# Reading mutations at a minibinder interface with an ASCH domain protein

Target, an ASCH domain-containing protein from Pelagibius: MSEAAEVAAYRVRMKADLGLEADTVVEAFRFGDSPDLADQLVELVVSGPKRATVGWIADAELDGEVLAEVGDHFIVLDGAGRPRCTIRVTETRRGSLLSADEAFAWDEGEGDRTLAWWLDGHREFFARRSVEIGLPFDEAESELLFERFEVVHRAG

Starting minibinder, 94 residues: MWKKQVSRAAEEELDDPAYVKSFRNFLAEKLFRGSDPEKKKVIRELVEDLANPKLSEEEKKEKLKEAAKIMTELQKRQLANRYPKQAEKFLGDI

Structure prediction before any mutation:
């Protein structure tokens, strides 16, 4: 079965298990910018403490992504494109990278879960994305979407 | 970390019983959810027409073209990202 077929089958199954209507829109995504990073980050959601994420709004909109809103469900994929879990967004806010606080870094659950580690990692990540997409990133001005979520279904 | 929604999942062009409903729901509930009431009304009418078995595929295509006139460039990209075959029908006329 192809990865796309696995996602389609999982989408049907998770909707049934959660009591969602069949026509509920559930998007799929992966974390990070590489298959290895996607594997690491989804594992933190499934087996670890990761319950928040952040994305660069302009980058997402260039890719044609519909931004998350509270109540949205998303299927989270591993680096091979296989479904691992479903999350439900519980909070969103817009802000710059510098608007991040210690509570959010803790909830994102990566590294040592400190704000300092969080900022260092995200500066590096967005610098890489900036080069990749040719769009300048300004840690004080570029708008990010900060999301908190809960895990509501596991594929395995 | 390192939050970046970098890629879209590959979407199946499956003969899913809910495929047409999901497409219609995407138009109304995701793509236009921040739009003004007049645009939402046009989209609800489109969704009803797309569900109407008495309309031909050509009639449905024409109604999609009319709806495309009220889409922003961002909405067109969002449609192409999620439903590339439907967007291809629109883009093939541009």
């Amino acid at each position: 079965m192809s990865e796309a077929a696995e996602v389609a089958a999982y989408r049907v199954r998770m909707k049934a298990d959660l009591g969602l209507e069949a026509d509920t829109v559930v998007e799929a995504f992966r974390f990070g910018d590489s298959p290895d990073l996607a594997d690491q980050l989804v594992e933190l959601v499934v087996s670890g403490p990761k319950r928040a994420t952040v994305g660069w709004i302009a980058d997402a909109e260039l890719d044609g992504e519909v931004l998350a809103e509270v109540g949205d469900h998303f299927i989270v994929l591993d680096g091979a494109g296989r479904p691992r879990c479903t999350i439900r967004v519980t909070e969103t806010r817009r802000g710059s990278l510098l608007s991040a606080d210690e509570a959010f870094a803790w909830d994102e659950g990566e590294g040592d879960r400190t704000l300092a580690w969080w900022l260092d990692g995200h500066r590096e990540f967005f610098a890489r994305r900036s080069v990749e997409i040719g769009l300048p990133f300004d840690e004080a001005e570029s708008e990010l979407l900060f999301e908190r979520f809960e895990v509501v279904h596991r594929a395995g | 970390m390192w939050k970046k929604q970098v890629s879209r999942a590959a979407e199946e062009e499956l003969d899913d019983p809910a495929y047409v409903k999901s497409f219609r729901n995407f138009l109304a509930e995701k793509l236009f959810r921040g739009s003004d009431p007049e645009k939402k009304k046009v989209i609800r009418e489109l969704v009803e027409d797309l569900a109407n078995p008495k309309l031909s595929e050509e009639e449905k295509k024409e109604k999609l073209k009319e709806a495309a006139k009220i889409m922003t460039e961002l909405q067109k990209r969002q449609l192409a990202n999620r439903y590339p075959k439907q967007a291809e029908k629109f883009l093939g006329d541009i």

The site combines nonpolar target side chains, including Val25, Phe29, Phe31, Val66 and Phe125, with many acidic ones. The binder meets it with an N-terminal strand, helices 1 and 4, and nearby loops. All structures and outcomes here are computed rather than measured, so every verdict on binding is a prediction from a modelled interface.

Each variant is made from the working design, the best binder so far, and compared with it. Mutations always refer to the binder.

## Variant 1

What do p.Asn25Asp in helix 1 and p.Gln78Ile in helix 4 do?

Result: Predicted affinity is lower, and the starting design stays. Asn25 and Gln78 hydrogen-bond to the backbone of target Asp23 and Glu65, respectively. The variant has no reliable pose, but aspartate may be repelled by target Asp23, and isoleucine's side chain cannot hydrogen-bond.

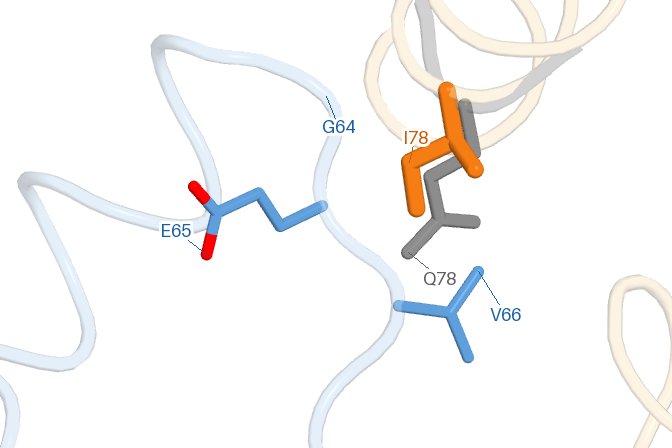
Mutation p.Gln78Ile on the earlier pose, with the old side chain gray, the new one orange, and target Gly64, Glu65 and Val66 blue. The close-ups each come from a single predicted structure, whose polar contacts are dashed; the text goes by what most predictions agree on, which may be fewer bonds.

## Variant 2

How does the binder fare with p.Lys3Leu in the strand and p.Arg33Ile in a loop?

Result: The pair lowers predicted affinity and is dropped. Lys3 rests against target Phe29, Phe31 and Thr53, while Arg33 forms salt bridges with target Glu69 and Asp72. The variant's placement is uncertain; losing those bridges is one plausible cause.

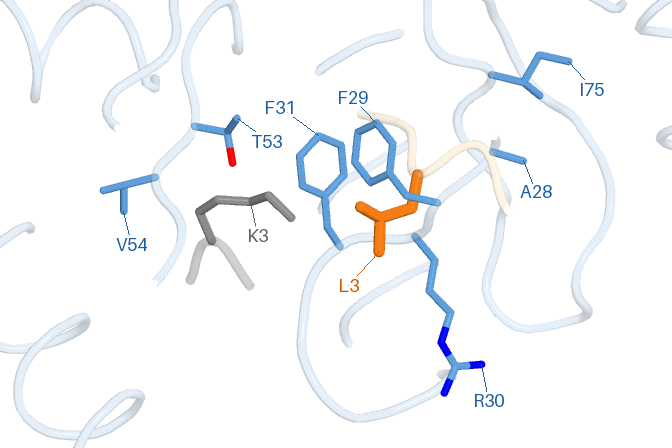
Mutation p.Lys3Leu on the earlier pose, near target Phe29, Phe31 and Thr53.

## Variant 3

What follows from p.Lys3Ser in the strand with p.Arg82His in helix 4?

Result: Predicted affinity is higher, and both enter the working design. Arg82 pairs with target Glu27 but lies near the target's positive Arg11. His82 hydrogen-bonds to target Glu27 and the Gly64 backbone, perhaps with less repulsion. Ser3 gives up lysine's packing, while binder Met1 and Trp2 gain backbone bonds to target Gly32 and Val54. Neither mutation can be credited alone.

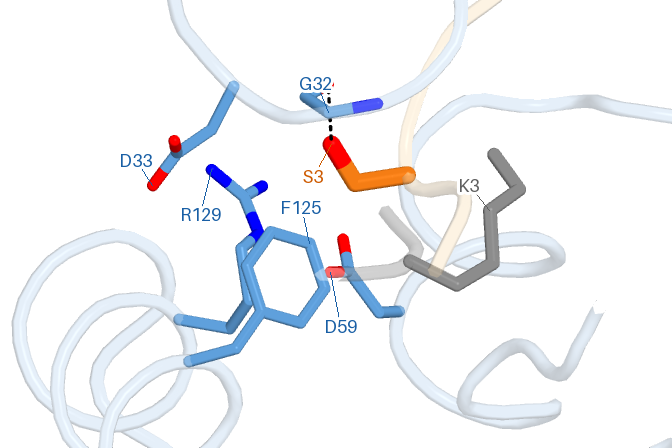
Mutation p.Lys3Ser on the new pose, near target Gly32, Asp33 and Phe125.

## Variant 4

Where do p.Lys4Glu (strand), p.Glu11His (loop), p.Lys21His (helix 1) and p.Arg77Thr (helix 4) lead?

Result: Predicted affinity is much lower, so none is kept. Lys21 contacts target Asp23, and Arg77 bonds to the target's Glu61 backbone; the other two contribute little contact. No dependable pose emerges, but removing three positive charges may suit this acidic surface poorly.

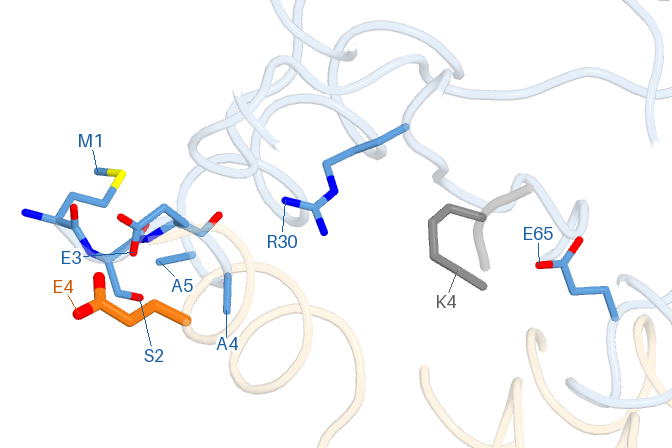
Mutation p.Lys4Glu on the earlier pose, near target Arg30 and Glu65.

## Variant 5

What is the effect of p.Leu27Ile in helix 1?

Result: Predicted affinity is about the same, and Leu27 stays. Neither side chain steadily touches the target, and a new contact between binder Arg77 and target Gly64 brings no evident benefit.

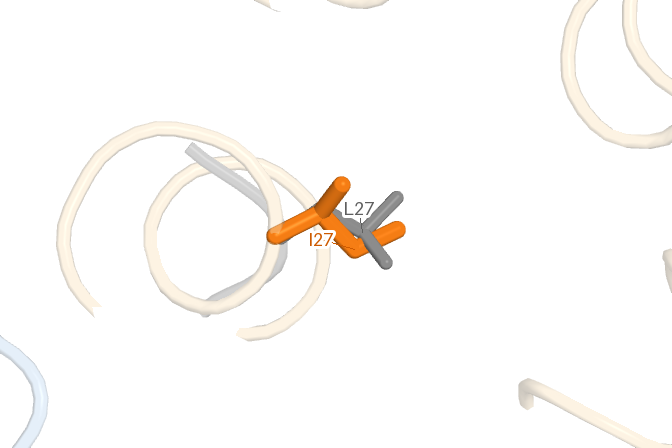
Mutation p.Leu27Ile, with no target residue near enough to draw.

## Variant 6

How do p.Gln5Lys (strand), p.Ala9Ile and p.Leu14Val (loop), and p.Gln78Met (helix 4) combine?

Result: They give far lower predicted affinity and are discarded. Gln5 and Gln78 both contact and hydrogen-bond with target Glu65, whereas Ala9 and Leu14 hardly engage. The variant cannot be placed reliably. Methionine's inability to replace the Gln78 hydrogen bond may contribute.

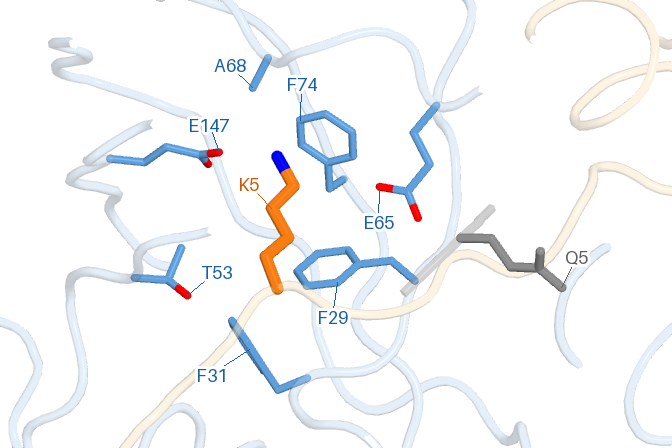
Mutation p.Gln5Lys on the earlier pose, near target Phe29 and Glu65.

## Variant 7

What does p.Met1Arg do at the N-terminus?

Result: Predicted affinity is essentially unchanged, so the working design keeps Met1. Both side chains lie against target Leu41, His122 and Phe125. Arginine adds a salt bridge to target Glu110, possibly offset by rearranged backbone hydrogen bonds.

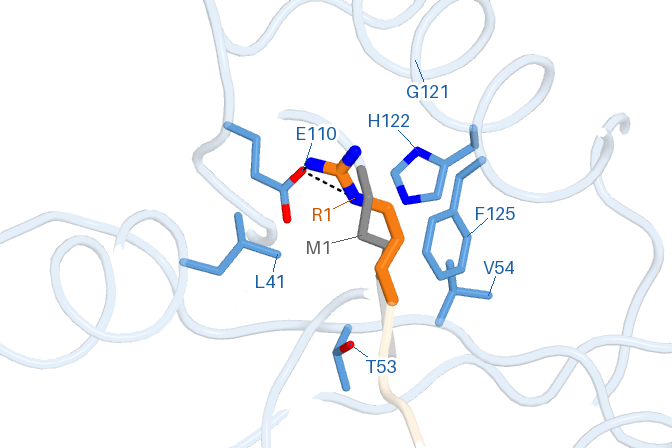
Mutation p.Met1Arg among target Leu41, Glu110, His122 and Phe125.

## Variant 8

What comes of p.Ser3Arg (strand), p.Leu74Glu and p.His82Lys (helix 4), and p.Gly92Asp (helix 5)?

Result: Predicted affinity is much lower, and all are dropped. With no trustworthy pose, the causes are inferred. Leu74 leans on target Glu61, which could repel a glutamate, and Lys82 may disturb histidine's hydrogen bonds while returning positive charge near target Arg11.

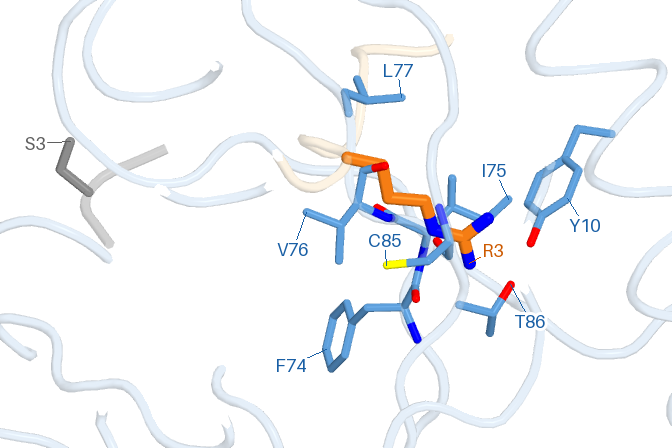
Mutation p.Ser3Arg on the earlier pose, near target Phe74, Ile75 and Val76.

## Variant 9

What happens with p.Gln5Phe in the strand and p.His82Ile in helix 4?

Result: Far lower predicted affinity leaves the working design as it is. Gln5 sits against target Glu65, and His82 bonds to target Glu27. The new contacts are uncertain, but nonpolar replacements probably make poor partners for these acids.

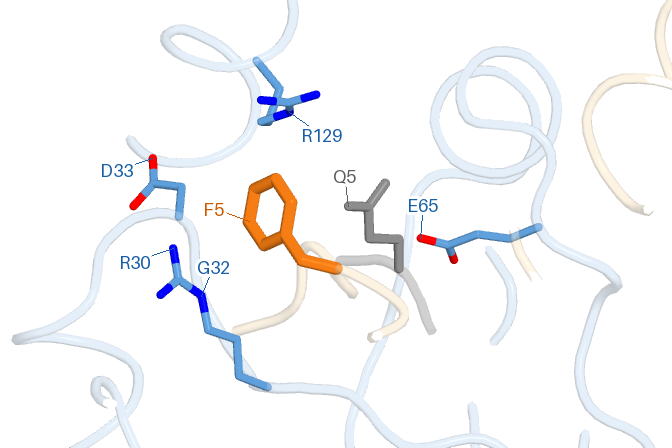
Mutation p.Gln5Phe near target Arg30, Asp33 and Glu65.

## Variant 10

How do p.Met1Arg (N-terminus), p.Ser3Lys (strand), p.Glu29Thr (helix 1) and p.Gly92Glu (helix 5) combine?

Result: Predicted affinity is higher, and all four carry forward. Arg1 forms a salt bridge with target Glu110. Lys3 recovers the packing on target Phe29, Phe31 and Thr53 that serine lacks, and pairs with target Glu147. Binder Trp2 and Lys4 gain backbone bonds to target Gly32 and Arg30. Thr29 only grazes the target and Glu92 makes no steady contact, so a better seated strand is a likely explanation, although p.Met1Arg alone is neutral.

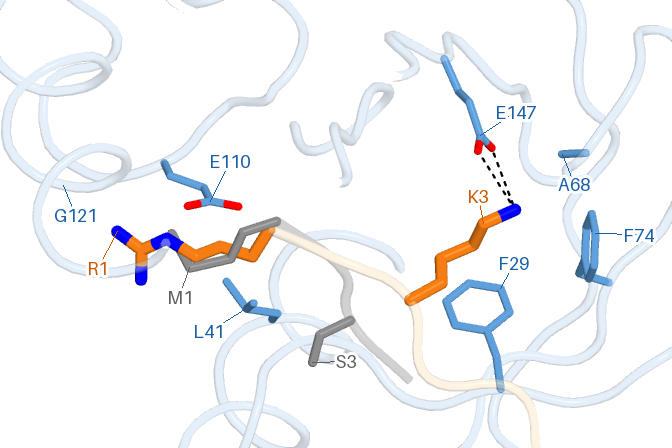
Mutations p.Met1Arg and p.Ser3Lys with target Phe29, Leu41, Glu110 and Glu147.

## Variant 11

What does p.Ser22Glu in helix 1 do?

Result: It gives higher predicted affinity and is kept. Serine merely brushes target Val25. The longer glutamate lies along target Asp23 and Thr24 and reaches Lys15 for a salt bridge, which probably explains why an acid helps on a largely acidic target.

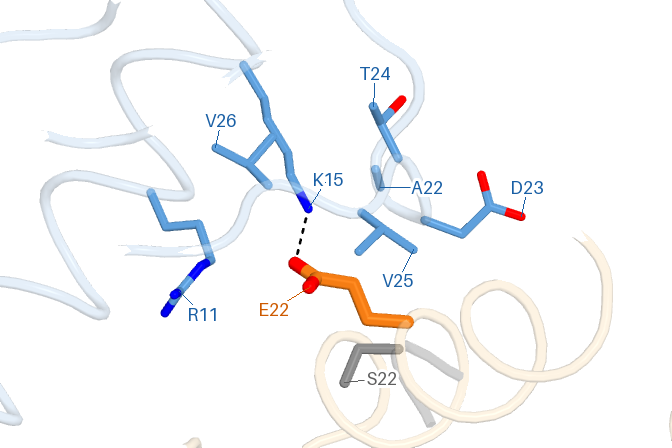
Mutation p.Ser22Glu beside target Lys15, Asp23 and Thr24.

## Variant 12

What is the effect of p.Ile94Val at the C-terminus?

Result: Predicted affinity holds about level, and Ile94 remains. Neither residue has a lasting target contact; binder Leu14 newly touches target Ala5, to no apparent advantage.

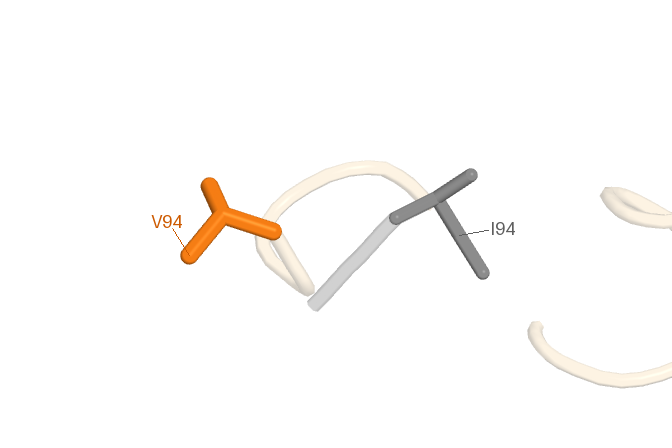
Mutation p.Ile94Val, with no target residue in drawing range.

## Variant 13

How does the loop mutation p.Arg8Trp fare?

Result: Predicted affinity is lower, so Arg8 stays. Arginine packs against target Arg11 despite their like charges, whereas tryptophan only skims that area. Binder Glu11 also loses its salt bridge to target Arg11. These losses seem to outweigh new contacts from helix 1.

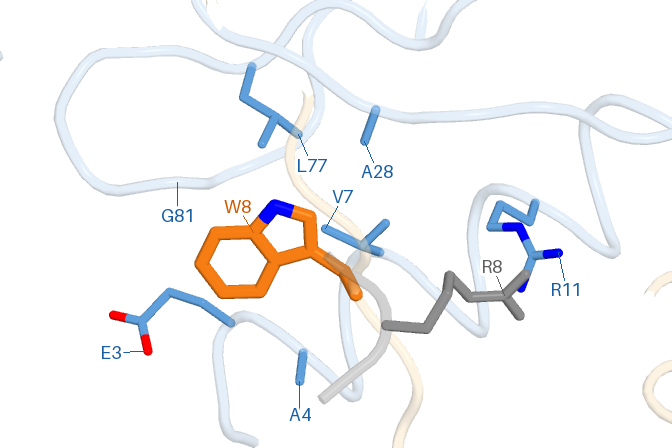
Mutation p.Arg8Trp near target Ala4, Val7, Arg11 and Ala28.

## Variant 14

What follows from p.Arg33Trp, in the loop after helix 1?

Result: Predicted affinity is much lower, and Arg33 is retained. Arginine bridges target Glu69 and Asp72 and bonds to the Leu67 backbone. Neutral, bulky tryptophan cannot form those salt bridges, which may be why the model finds no settled pose.

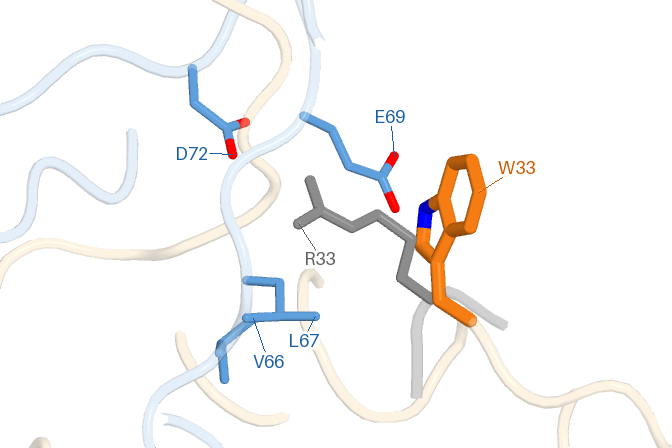
Mutation p.Arg33Trp on the earlier pose, near target Leu67, Glu69 and Asp72.

## Variant 15

What do p.Asn25Ser in helix 1 and p.Asn52Asp in a loop do?

Result: With higher predicted affinity, this becomes the working design. Ser25 keeps asparagine's hydrogen bond to the target's Asp23 backbone but loses contact with target Val25. Binder position 52 has no steady contact before or after. The contacts do not explain the gain.

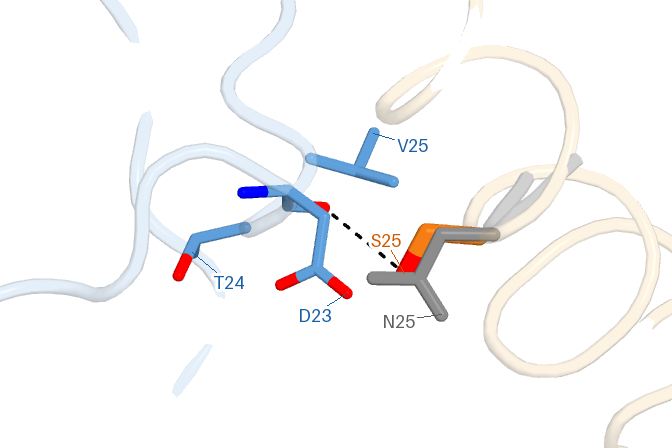
Mutation p.Asn25Ser beside target Asp23, Thr24 and Val25.

## Variant 16

What comes of p.Glu11Asp in a loop with p.Phe26His in helix 1?

Result: Predicted affinity is far lower, and neither is kept. Glu11 pairs with target Arg11, and Phe26 covers target Val25 and Val66. The variant's pose is unresolved, but aspartate may be too short and histidine too polar for those roles.

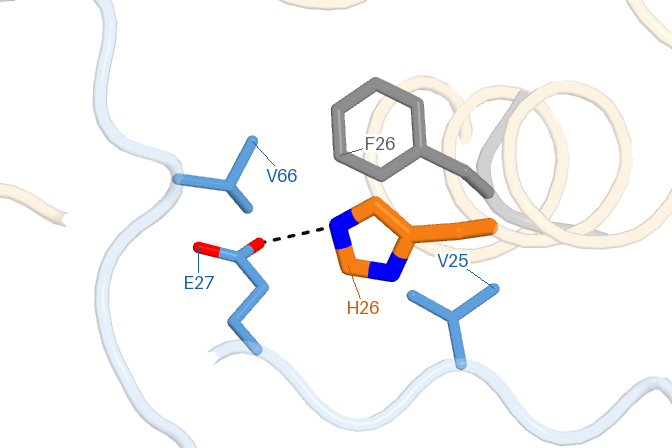
Mutation p.Phe26His near target Val25, Glu27 and Val66.

## What this target wants

The best design is variant 15, with much higher predicted affinity than the start and a confidently modelled interface. It carries p.Met1Arg, p.Ser22Glu, p.Asn25Ser, p.Glu29Thr, p.Asn52Asp, p.Arg82His and p.Gly92Glu, with position 3 back to lysine.

Final sequence: RWKKQVSRAAEEELDDPAYVKEFRSFLATKLFRGSDPEKKKVIRELVEDLADPKLSEEEKKEKLKEAAKIMTELQKRQLANHYPKQAEKFLEDI

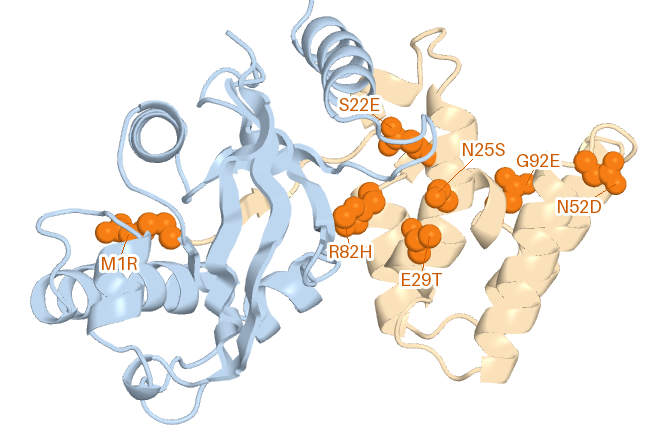
The final complex, with the target pale blue, the binder pale orange, and side chains that differ from the start as orange spheres.

The predictions favor an N-terminal segment that pairs with the target backbone at Ala28, Arg30, Gly32 and Val54. Long, positive side chains at binder positions 1 and 3 suit it, lying against aromatic rings while reaching acids, though neither is shown to be essential.

Single mutations give the firmest support, favoring binder Arg33 for target Glu69 and Asp72, binder Glu22 for target Lys15, and arginine over tryptophan at binder position 8. Combined mutations suggest, less certainly, that the binder should keep a nonpolar ring at 26, glutamate at 11, a small neutral hydrogen-bonding residue at 25, glutamine at 5 and 78, and histidine at 82.

The predictions disfavor trading these polar contacts for hydrophobic bulk. They also appear to disfavor placing acids beside target acids unless a positive partner is within reach.